The target, a bacterial HicB family protein: MKYLDYKGYTGSIEYNHDDNLLYGKVLGIQGLISYEGLTGQELENDFKEAINVYLADCKEAGKTPEKPYKGSFNVRISASLHQKAALLAREAKMSLNNFVAESIRLRVTKEKV

The starting design, a 76-residue minibinder: QSAEEYRNRRRFRFRLRQYQEEFQELLEEAGDDDDFGWQIKILLKRLDRLAEKFGIPEDQASFYRDLKEKMEEALQ

Folding the sequences together gives this model.
């Protein structure tokens, strides 16, 4: 599966059978930024335009644009998993945070994302 | 020209539905966020830009006007 990319935003590519058009939305944000097109070129153009318009609207209103995937997020795991991760990080002489980050990196690399 | 009108009608219809769905989601979450008014204003701008870009098809005109009116009422 391929994605659209523009100015740090990632967008999905989907097909709507009933309307026979391509569409998508920006991923990793809470707000809705959607786009559509009847061809791949129209879809890509609409994606970029939607982002440019969003950024301009934020600037006009004095709002900070929502940034997707800042690299920081909260997780909740079982107490047992937490303990095991903390002990393994200690043995590897790294912080728990770095241990988790490395673990995610390895899994992402394996899945070829 | 007729092919272009058909294309514009399809794109207009799809986008109008998308904005209606987003508006409904915002109404369901109303009252718990400072950004409600801002988000409605953005949807209104998107409606204006949609009409400007494609023109308002006759068969969608009442739907467009009704949706815009509801969004304007939600700001009050």
């Amino acid at each position: 599966m391929k994605y659209l990319d523009y100015k740090g935003y990632t967008g999905s590519i989907e097909y709507n059978h009933d309307d026979n058009l391509l569409y998508g939305k920006v991923l990793g944000i809470q707000g809705l930024i959607s786009y559509e097109g009847l061809t791949g070129q129209e879809l890509e153009n609409d994606f970029k335009e939607a982002i440019n318009v969003y950024l301009a609207d934020c600037k006009e209103a004095g709002k900070t644009p929502e940034k997707p995937y800042k690299g920081s997020f909260n997780v909740r795991i079982s107490a047992s998993l937490h303990q095991k991760a903390a002990l393994l990080a200690r043995e590897a002489k790294m912080s728990l945070n770095n241990f988790v980050a490395e673990s995610i990196r390895l899994r992402v690399t394996k899945e070829k994302v | 020209q007729s092919a272009e009108e058909y294309r514009n009608r399809r794109r207009f219809r799809f986008r109008l539905r998308q904005y209606q769905e987003e508006f409904q989601e915002l109404l369901e979450e109303a009252g718990d966020d400072d950004d409600f008014g801002w988000q409605i204003k953005i949807l209104l701008k998107r409606l204006d830009r949609l009409a400007e870009k494609f023109g308002i098809p006759e068969d969608q005109a009442s739907f467009y006007r009704d949706l815009k009116e509801k969004m304007e009422e939600a700001l009050q």

The site spanned strands, loops and helices of the target. The binder's first helix lay across the target's L21, Y23 and acidic E36, while its second ran past V53 and D57 toward K63. All structures here are models, and every binding outcome is a prediction drawn from the modeled interface. Each step added mutations to the template, the best binder so far.

The first step, R to K at position 46 and R to V at position 49, was predicted to reduce affinity. The binder's R46 had hydrogen-bonded to the backbone of target L32, which lysine only grazed. Valine, short and uncharged, gave up both R49's packing against target V53 and its salt bridge to D57. The starting design remained the template.

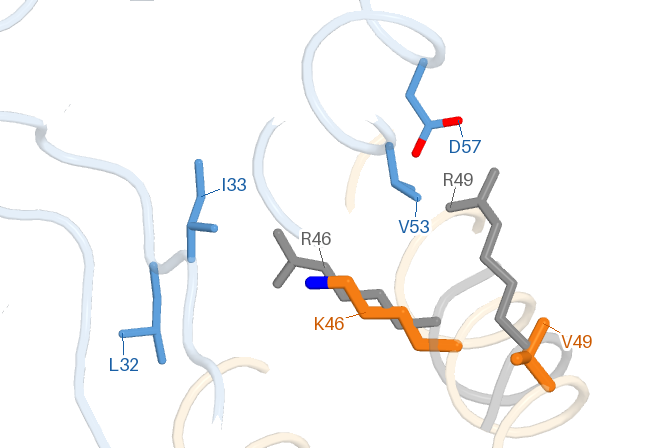
R to K at 46 and R to V at 49 near target L32, V53 and D57, with old side chains gray, new ones orange and target residues blue. The close-ups each come from a single predicted structure, whose polar contacts are dashed; the text follows the consensus of the predictions, so the two can differ.

With E to H at position 22 and R to Q at position 46, the binder was expected to hold the target more tightly. Glutamate had only rested against target L32. Histidine, which can donate a hydrogen bond, added one to the backbone of Q30 and also lay against G31. Glutamine kept arginine's bond to the target's L32 backbone. The richer loop contact plausibly helped, and both mutations entered the template.

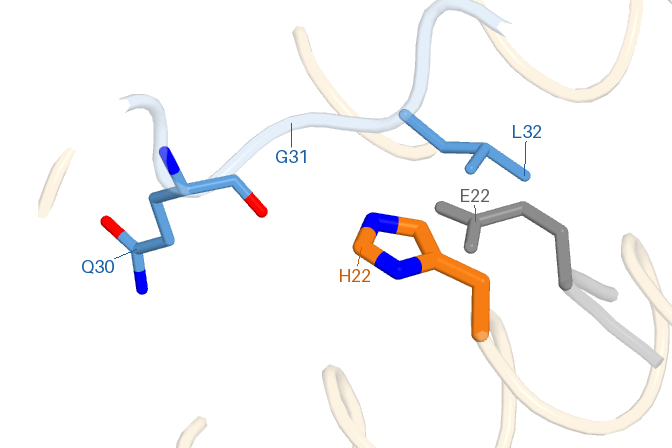
E to H at 22, beside target Q30, G31 and L32.

Predicted affinity was essentially unaltered by R to L at position 7, F to Q at position 14 and R to S at position 15. Leucine took over arginine's contact with target L38. Glutamine still covered target L21 and Y23 and hydrogen-bonded to N16, perhaps making up for the missing ring. Serine lost the bonds to target S34 and E36. None was kept.

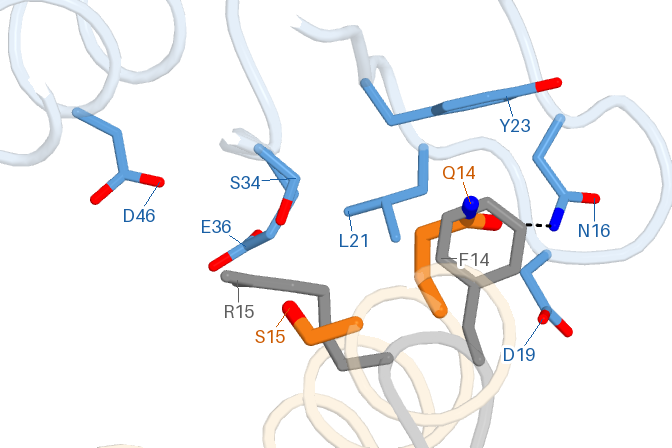
F to Q at 14 and R to S at 15, with target N16, L21, Y23 and E36.

A variant with Q to R at position 39 and K to W at position 41 was computed to bind about as favorably as the template, which stayed. Arginine traded contact with target Q30 for a salt bridge to E66, and tryptophan reached D57, E60 and A61 where lysine had made no lasting contact. Losses elsewhere, including the binder's H22 hydrogen bond, may have offset these additions.

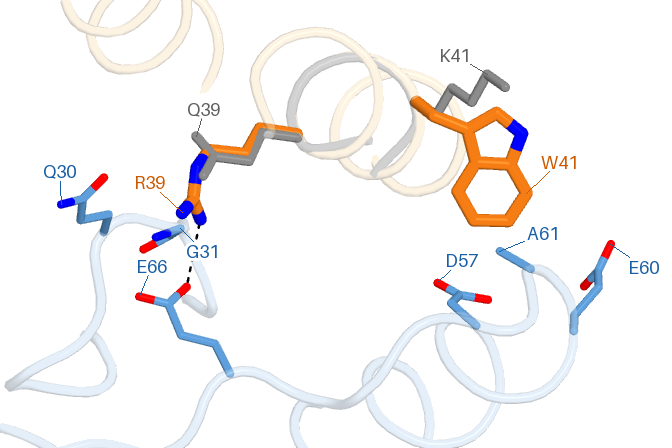
Q to R at 39 and K to W at 41, with target Q30, D57, A61 and E66.

Next, R to Q at position 10, R to L at position 49 and F to L at position 54 were predicted to weaken binding sharply. Two salt bridges disappeared, from position 10 to target D19 and from position 49 to target D57, although leucine still touched V53. Position 54 had hardly met the target. Stripping positive charge from beside two aspartates was a likely cause, and the set was dropped.

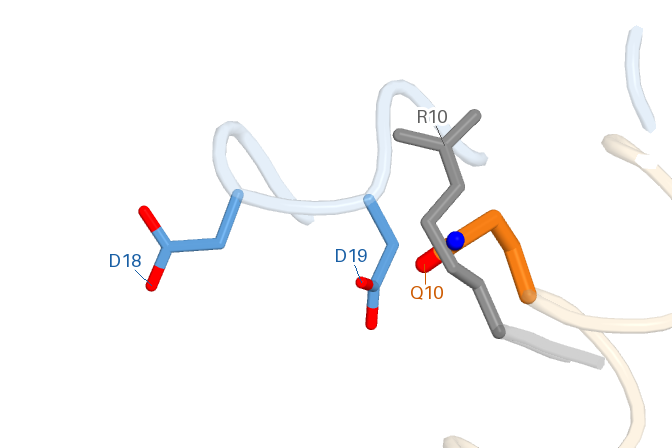
R to Q at 10, beside target D18 and D19.

The computed outcome for R to K at position 7, R to Y at position 10 and F to L at position 14 was a loss. Lysine left target L38 to bond with the D19 backbone, and tyrosine gave up the D19 salt bridge while bonding to N16. Phenylalanine had spanned target N16, L21 and Y23, but leucine reached only Y23. The new hydrogen bonds apparently could not compensate, so the template stood.

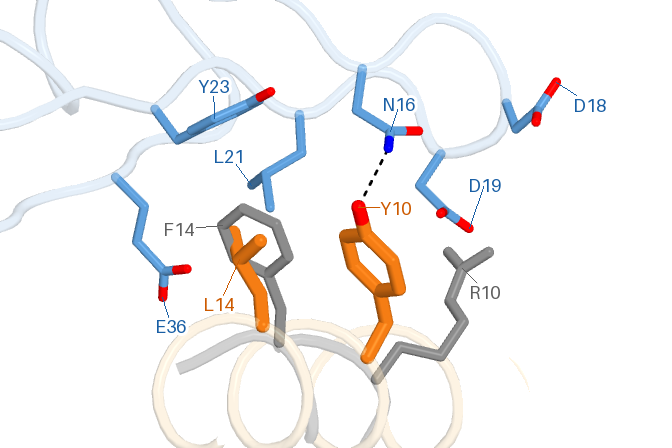
F to L at 14 and R to Y at 10, with target N16, D19, L21 and Y23.

Together, Q to M at position 18, E to Y at position 25 and Q to R at position 39 were predicted to enhance affinity. Flexible, nonpolar methionine settled on target Y23, which glutamine had only brushed. Tyrosine turned an idle position into a hydrogen bond and packing with target Q30. Arginine again paired with target E66, this time also lying along Q30 and G31. Credit could not be divided among them, and all three joined the template.

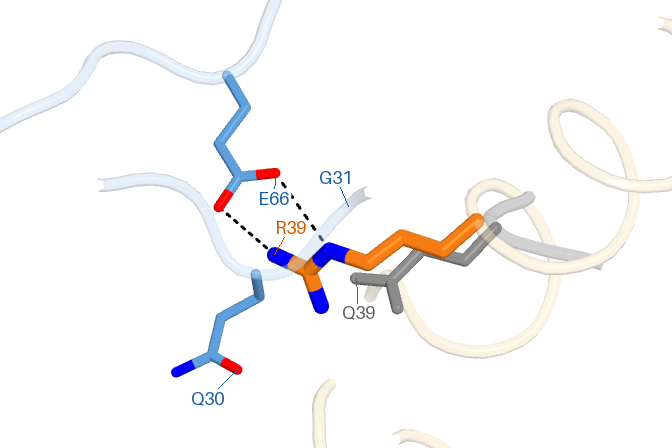
Q to R at 39, with target Q30, G31 and E66.

Given F to Y at position 14, R to Q at position 15 and Y to W at position 25, the binder was expected to bind much as before. Tyrosine preserved phenylalanine's contacts and added a hydrogen bond to target Y23. Glutamine kept the bond to target S34 but lost the salt bridges to E36 and D46, while tryptophan touched Q30 without bonding to it. These trades were not carried forward.

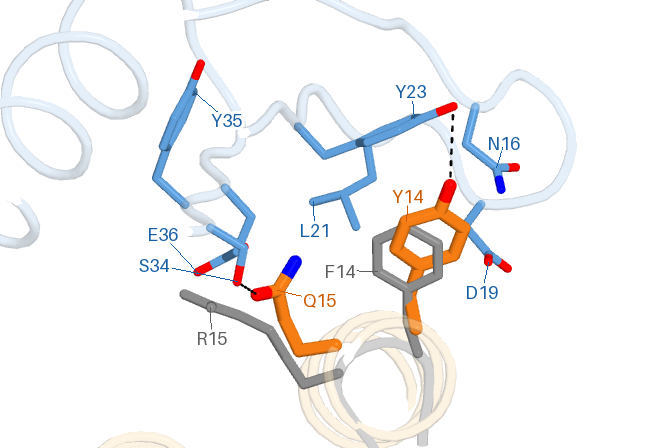
F to Y at 14 and R to Q at 15, with target Y23, S34 and E36.

Predicted affinity was compromised by F to L at position 14, W to A at position 38 and A to V at position 61. Leucine again reached only target Y23. Tryptophan's broad ring had covered target D57, C58, A61 and K63, of which alanine retained just K63. The binder's position 61 stayed off the interface. Shrinking the two aromatic contacts probably accounted for the result, and the template was retained.

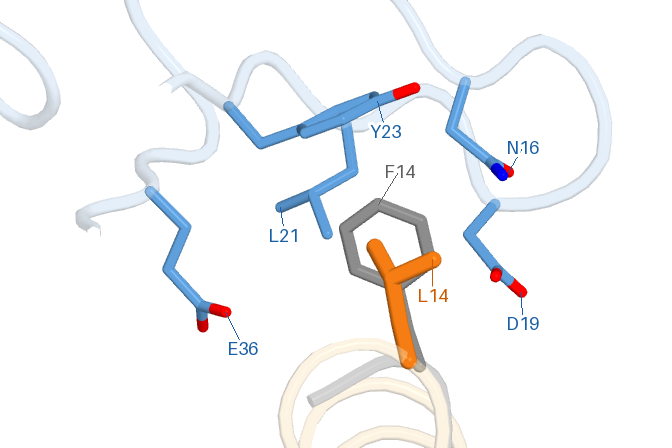
F to L at 14, with target N16, L21 and Y23.

A variant with R to I at position 7, R to K at position 15 and A to L at position 30 was modeled to bind about as well as the template. Isoleucine maintained contact with target L38, and lysine hydrogen-bonded to S34 without arginine's salt bridges. Leucine gained a hold on target Q30, but the binder's H22, Y25 and R39 each lost a contact there, suggesting competition for one residue. Nothing was adopted.

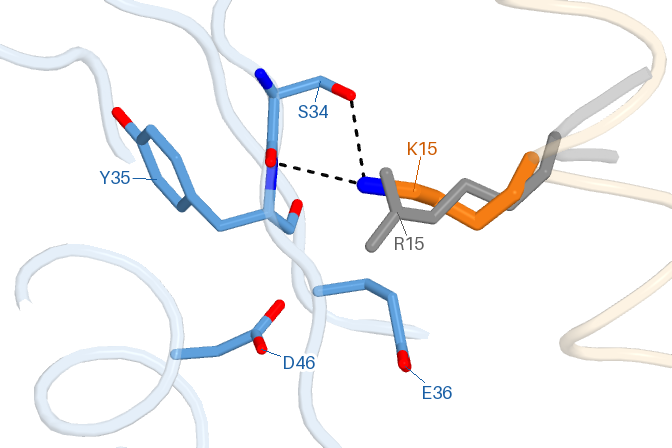
R to K at 15, with target S34, E36 and D46.

Y to R at position 6 and K to R at position 53 were predicted to leave binding roughly unchanged, and were set aside. Position 6 stayed clear of the target. Arginine at 53 formed a salt bridge to target D46 that lysine had lacked, while the binder's R10 lost its bridge to D19, so one charge pair may simply have replaced another.

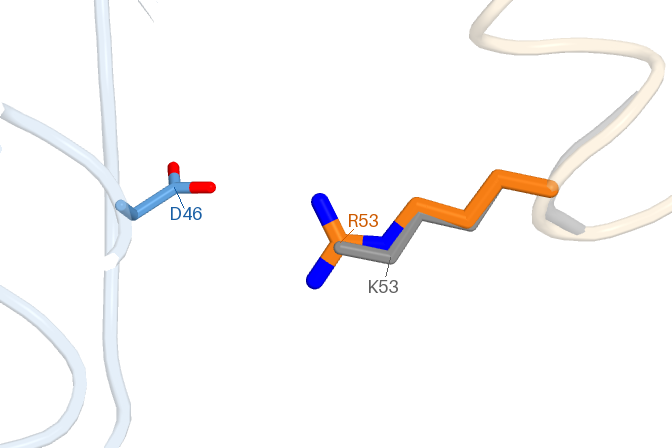
K to R at 53, beside target D46.

For F to I at position 14 and H to M at position 22, the predicted result was a loss against the template, which was kept. Isoleucine touched the same three target residues as phenylalanine, so the contacts revealed no clear fault there. Methionine still lay on target G31 and L32 but could not supply histidine's hydrogen bond to the Q30 backbone, one possible cost.

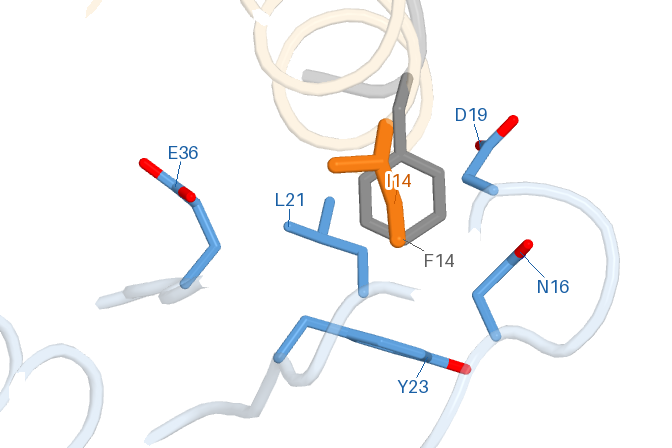
F to I at 14, with target N16, L21 and Y23.

R to K at position 7 with Q to L at position 46 was predicted to preserve affinity. Lysine slipped off target L38, and leucine replaced glutamine's bond to the L32 backbone with nonpolar packing on that residue. Target L32 seemed to accept either kind of partner. The template did not change.

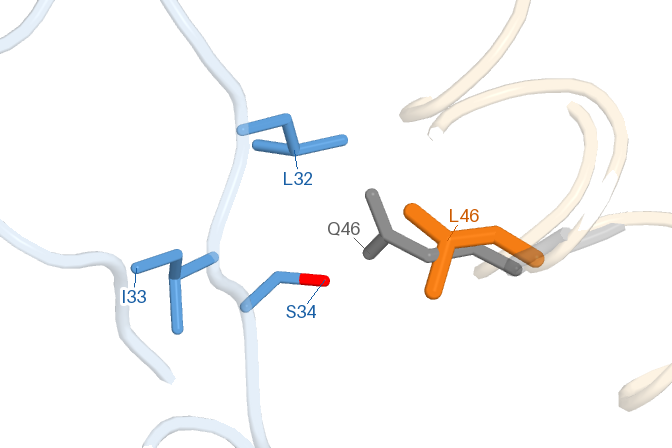
Q to L at 46, with target L32, I33 and S34.

Once R to M at position 10, H to E at position 22 and D to S at position 66 were introduced, the binder was expected to bind more loosely. Methionine touched target D19 but could not pair with its charge. Glutamate kept only the contact with target L32, and the binder's Y25 also let go of Q30, suggesting a looser grip on that loop. Binder position 66 lay outside the interface. The set was discarded.

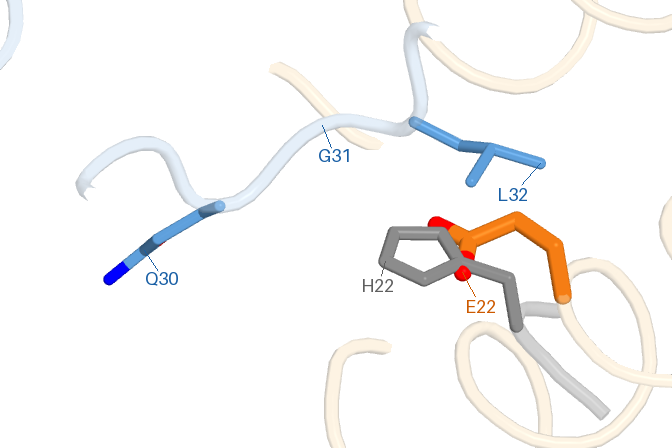
H to E at 22, with target Q30, G31 and L32.

The variant carrying W to Q at position 38 and R to N at position 39 was predicted to bind less favorably than the template. Glutamine kept only target K63 from tryptophan's wide footprint. Asparagine, shorter and neutral, lost arginine's contacts with target Q30, G31 and E66. Two salt bridges gained elsewhere seemingly fell short of repaying this, and neither mutation was kept.

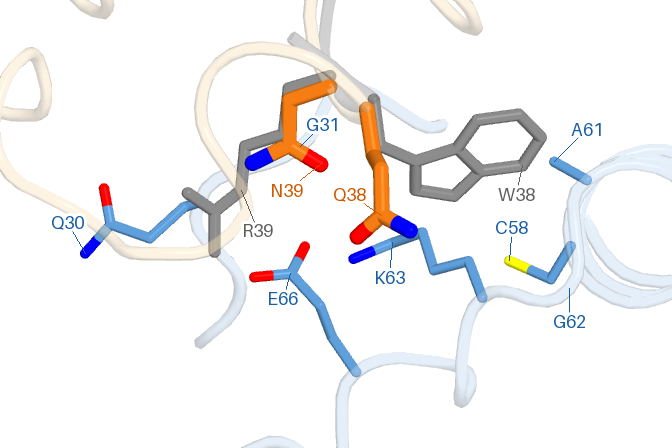
W to Q at 38 and R to N at 39, with target Q30, C58, A61, K63 and E66.

L to Y at position 43 and R to N at position 49 were predicted to weaken binding greatly, and were dropped. Tyrosine kept leucine's packing on target L32 and bonded to its backbone, while the binder's Q46 lost that same bond. Asparagine reached neither target V53 nor D57. Every replacement of binder R49 had now accompanied a predicted loss, which implicated that arginine, though it was never mutated alone.

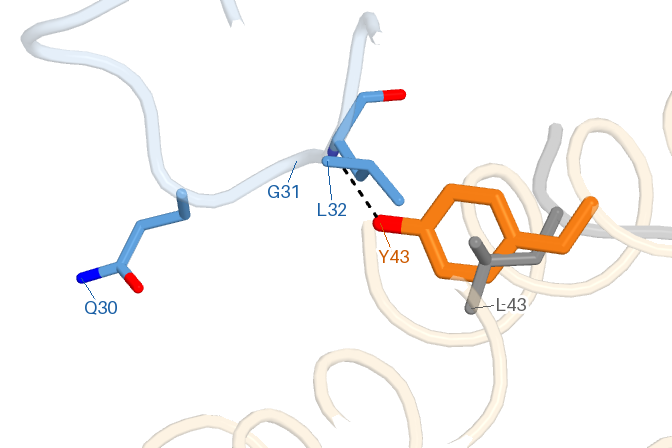
L to Y at 43, with target Q30, G31 and L32.

The best design overall carried M18, H22, Y25, R39 and Q46, and was predicted to bind far better than the start, with a confidently modeled interface: QSAEEYRNRRRFRFRLRMYQEHFQYLLEEAGDDDDFGWRIKILLKQLDRLAEKFGIPEDQASFYRDLKEKMEEALQ

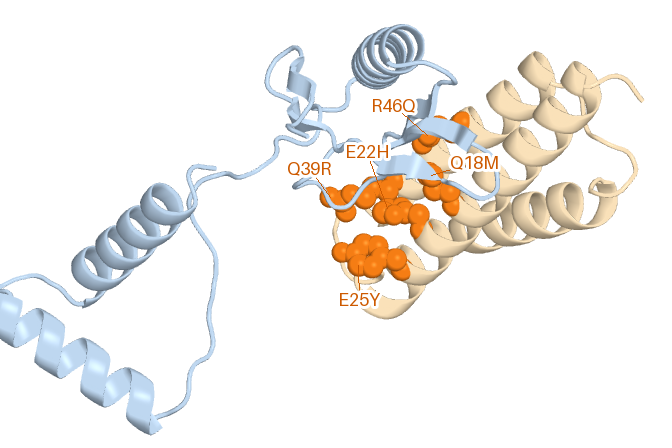
The final complex, with the target pale blue, the binder pale orange and side chains that differ from the start as orange spheres.

For this target, the predictions favored arginine at binder position 49, long enough to cross target V53 and pair with D57, and arginine at 10 beside target D19. They favored tryptophan at 38 across target C58 and A61, and phenylalanine, tyrosine or glutamine at 14 over target L21 and Y23. Around the target's Q30 to L32 loop, they favored side chains that both pack and make polar contacts, namely the binder's H22, Y25 and R39, alongside methionine at 18 on target Y23. Binder positions 7 and 15 looked tolerant, and 46 accepted glutamine or leucine.

Since mutations always came in groups, these preferences are inferences. The models argued against neutral residues at binder positions 10 and 49, smaller ones at 38, leucine or isoleucine at 14, and glutamate or methionine at 22.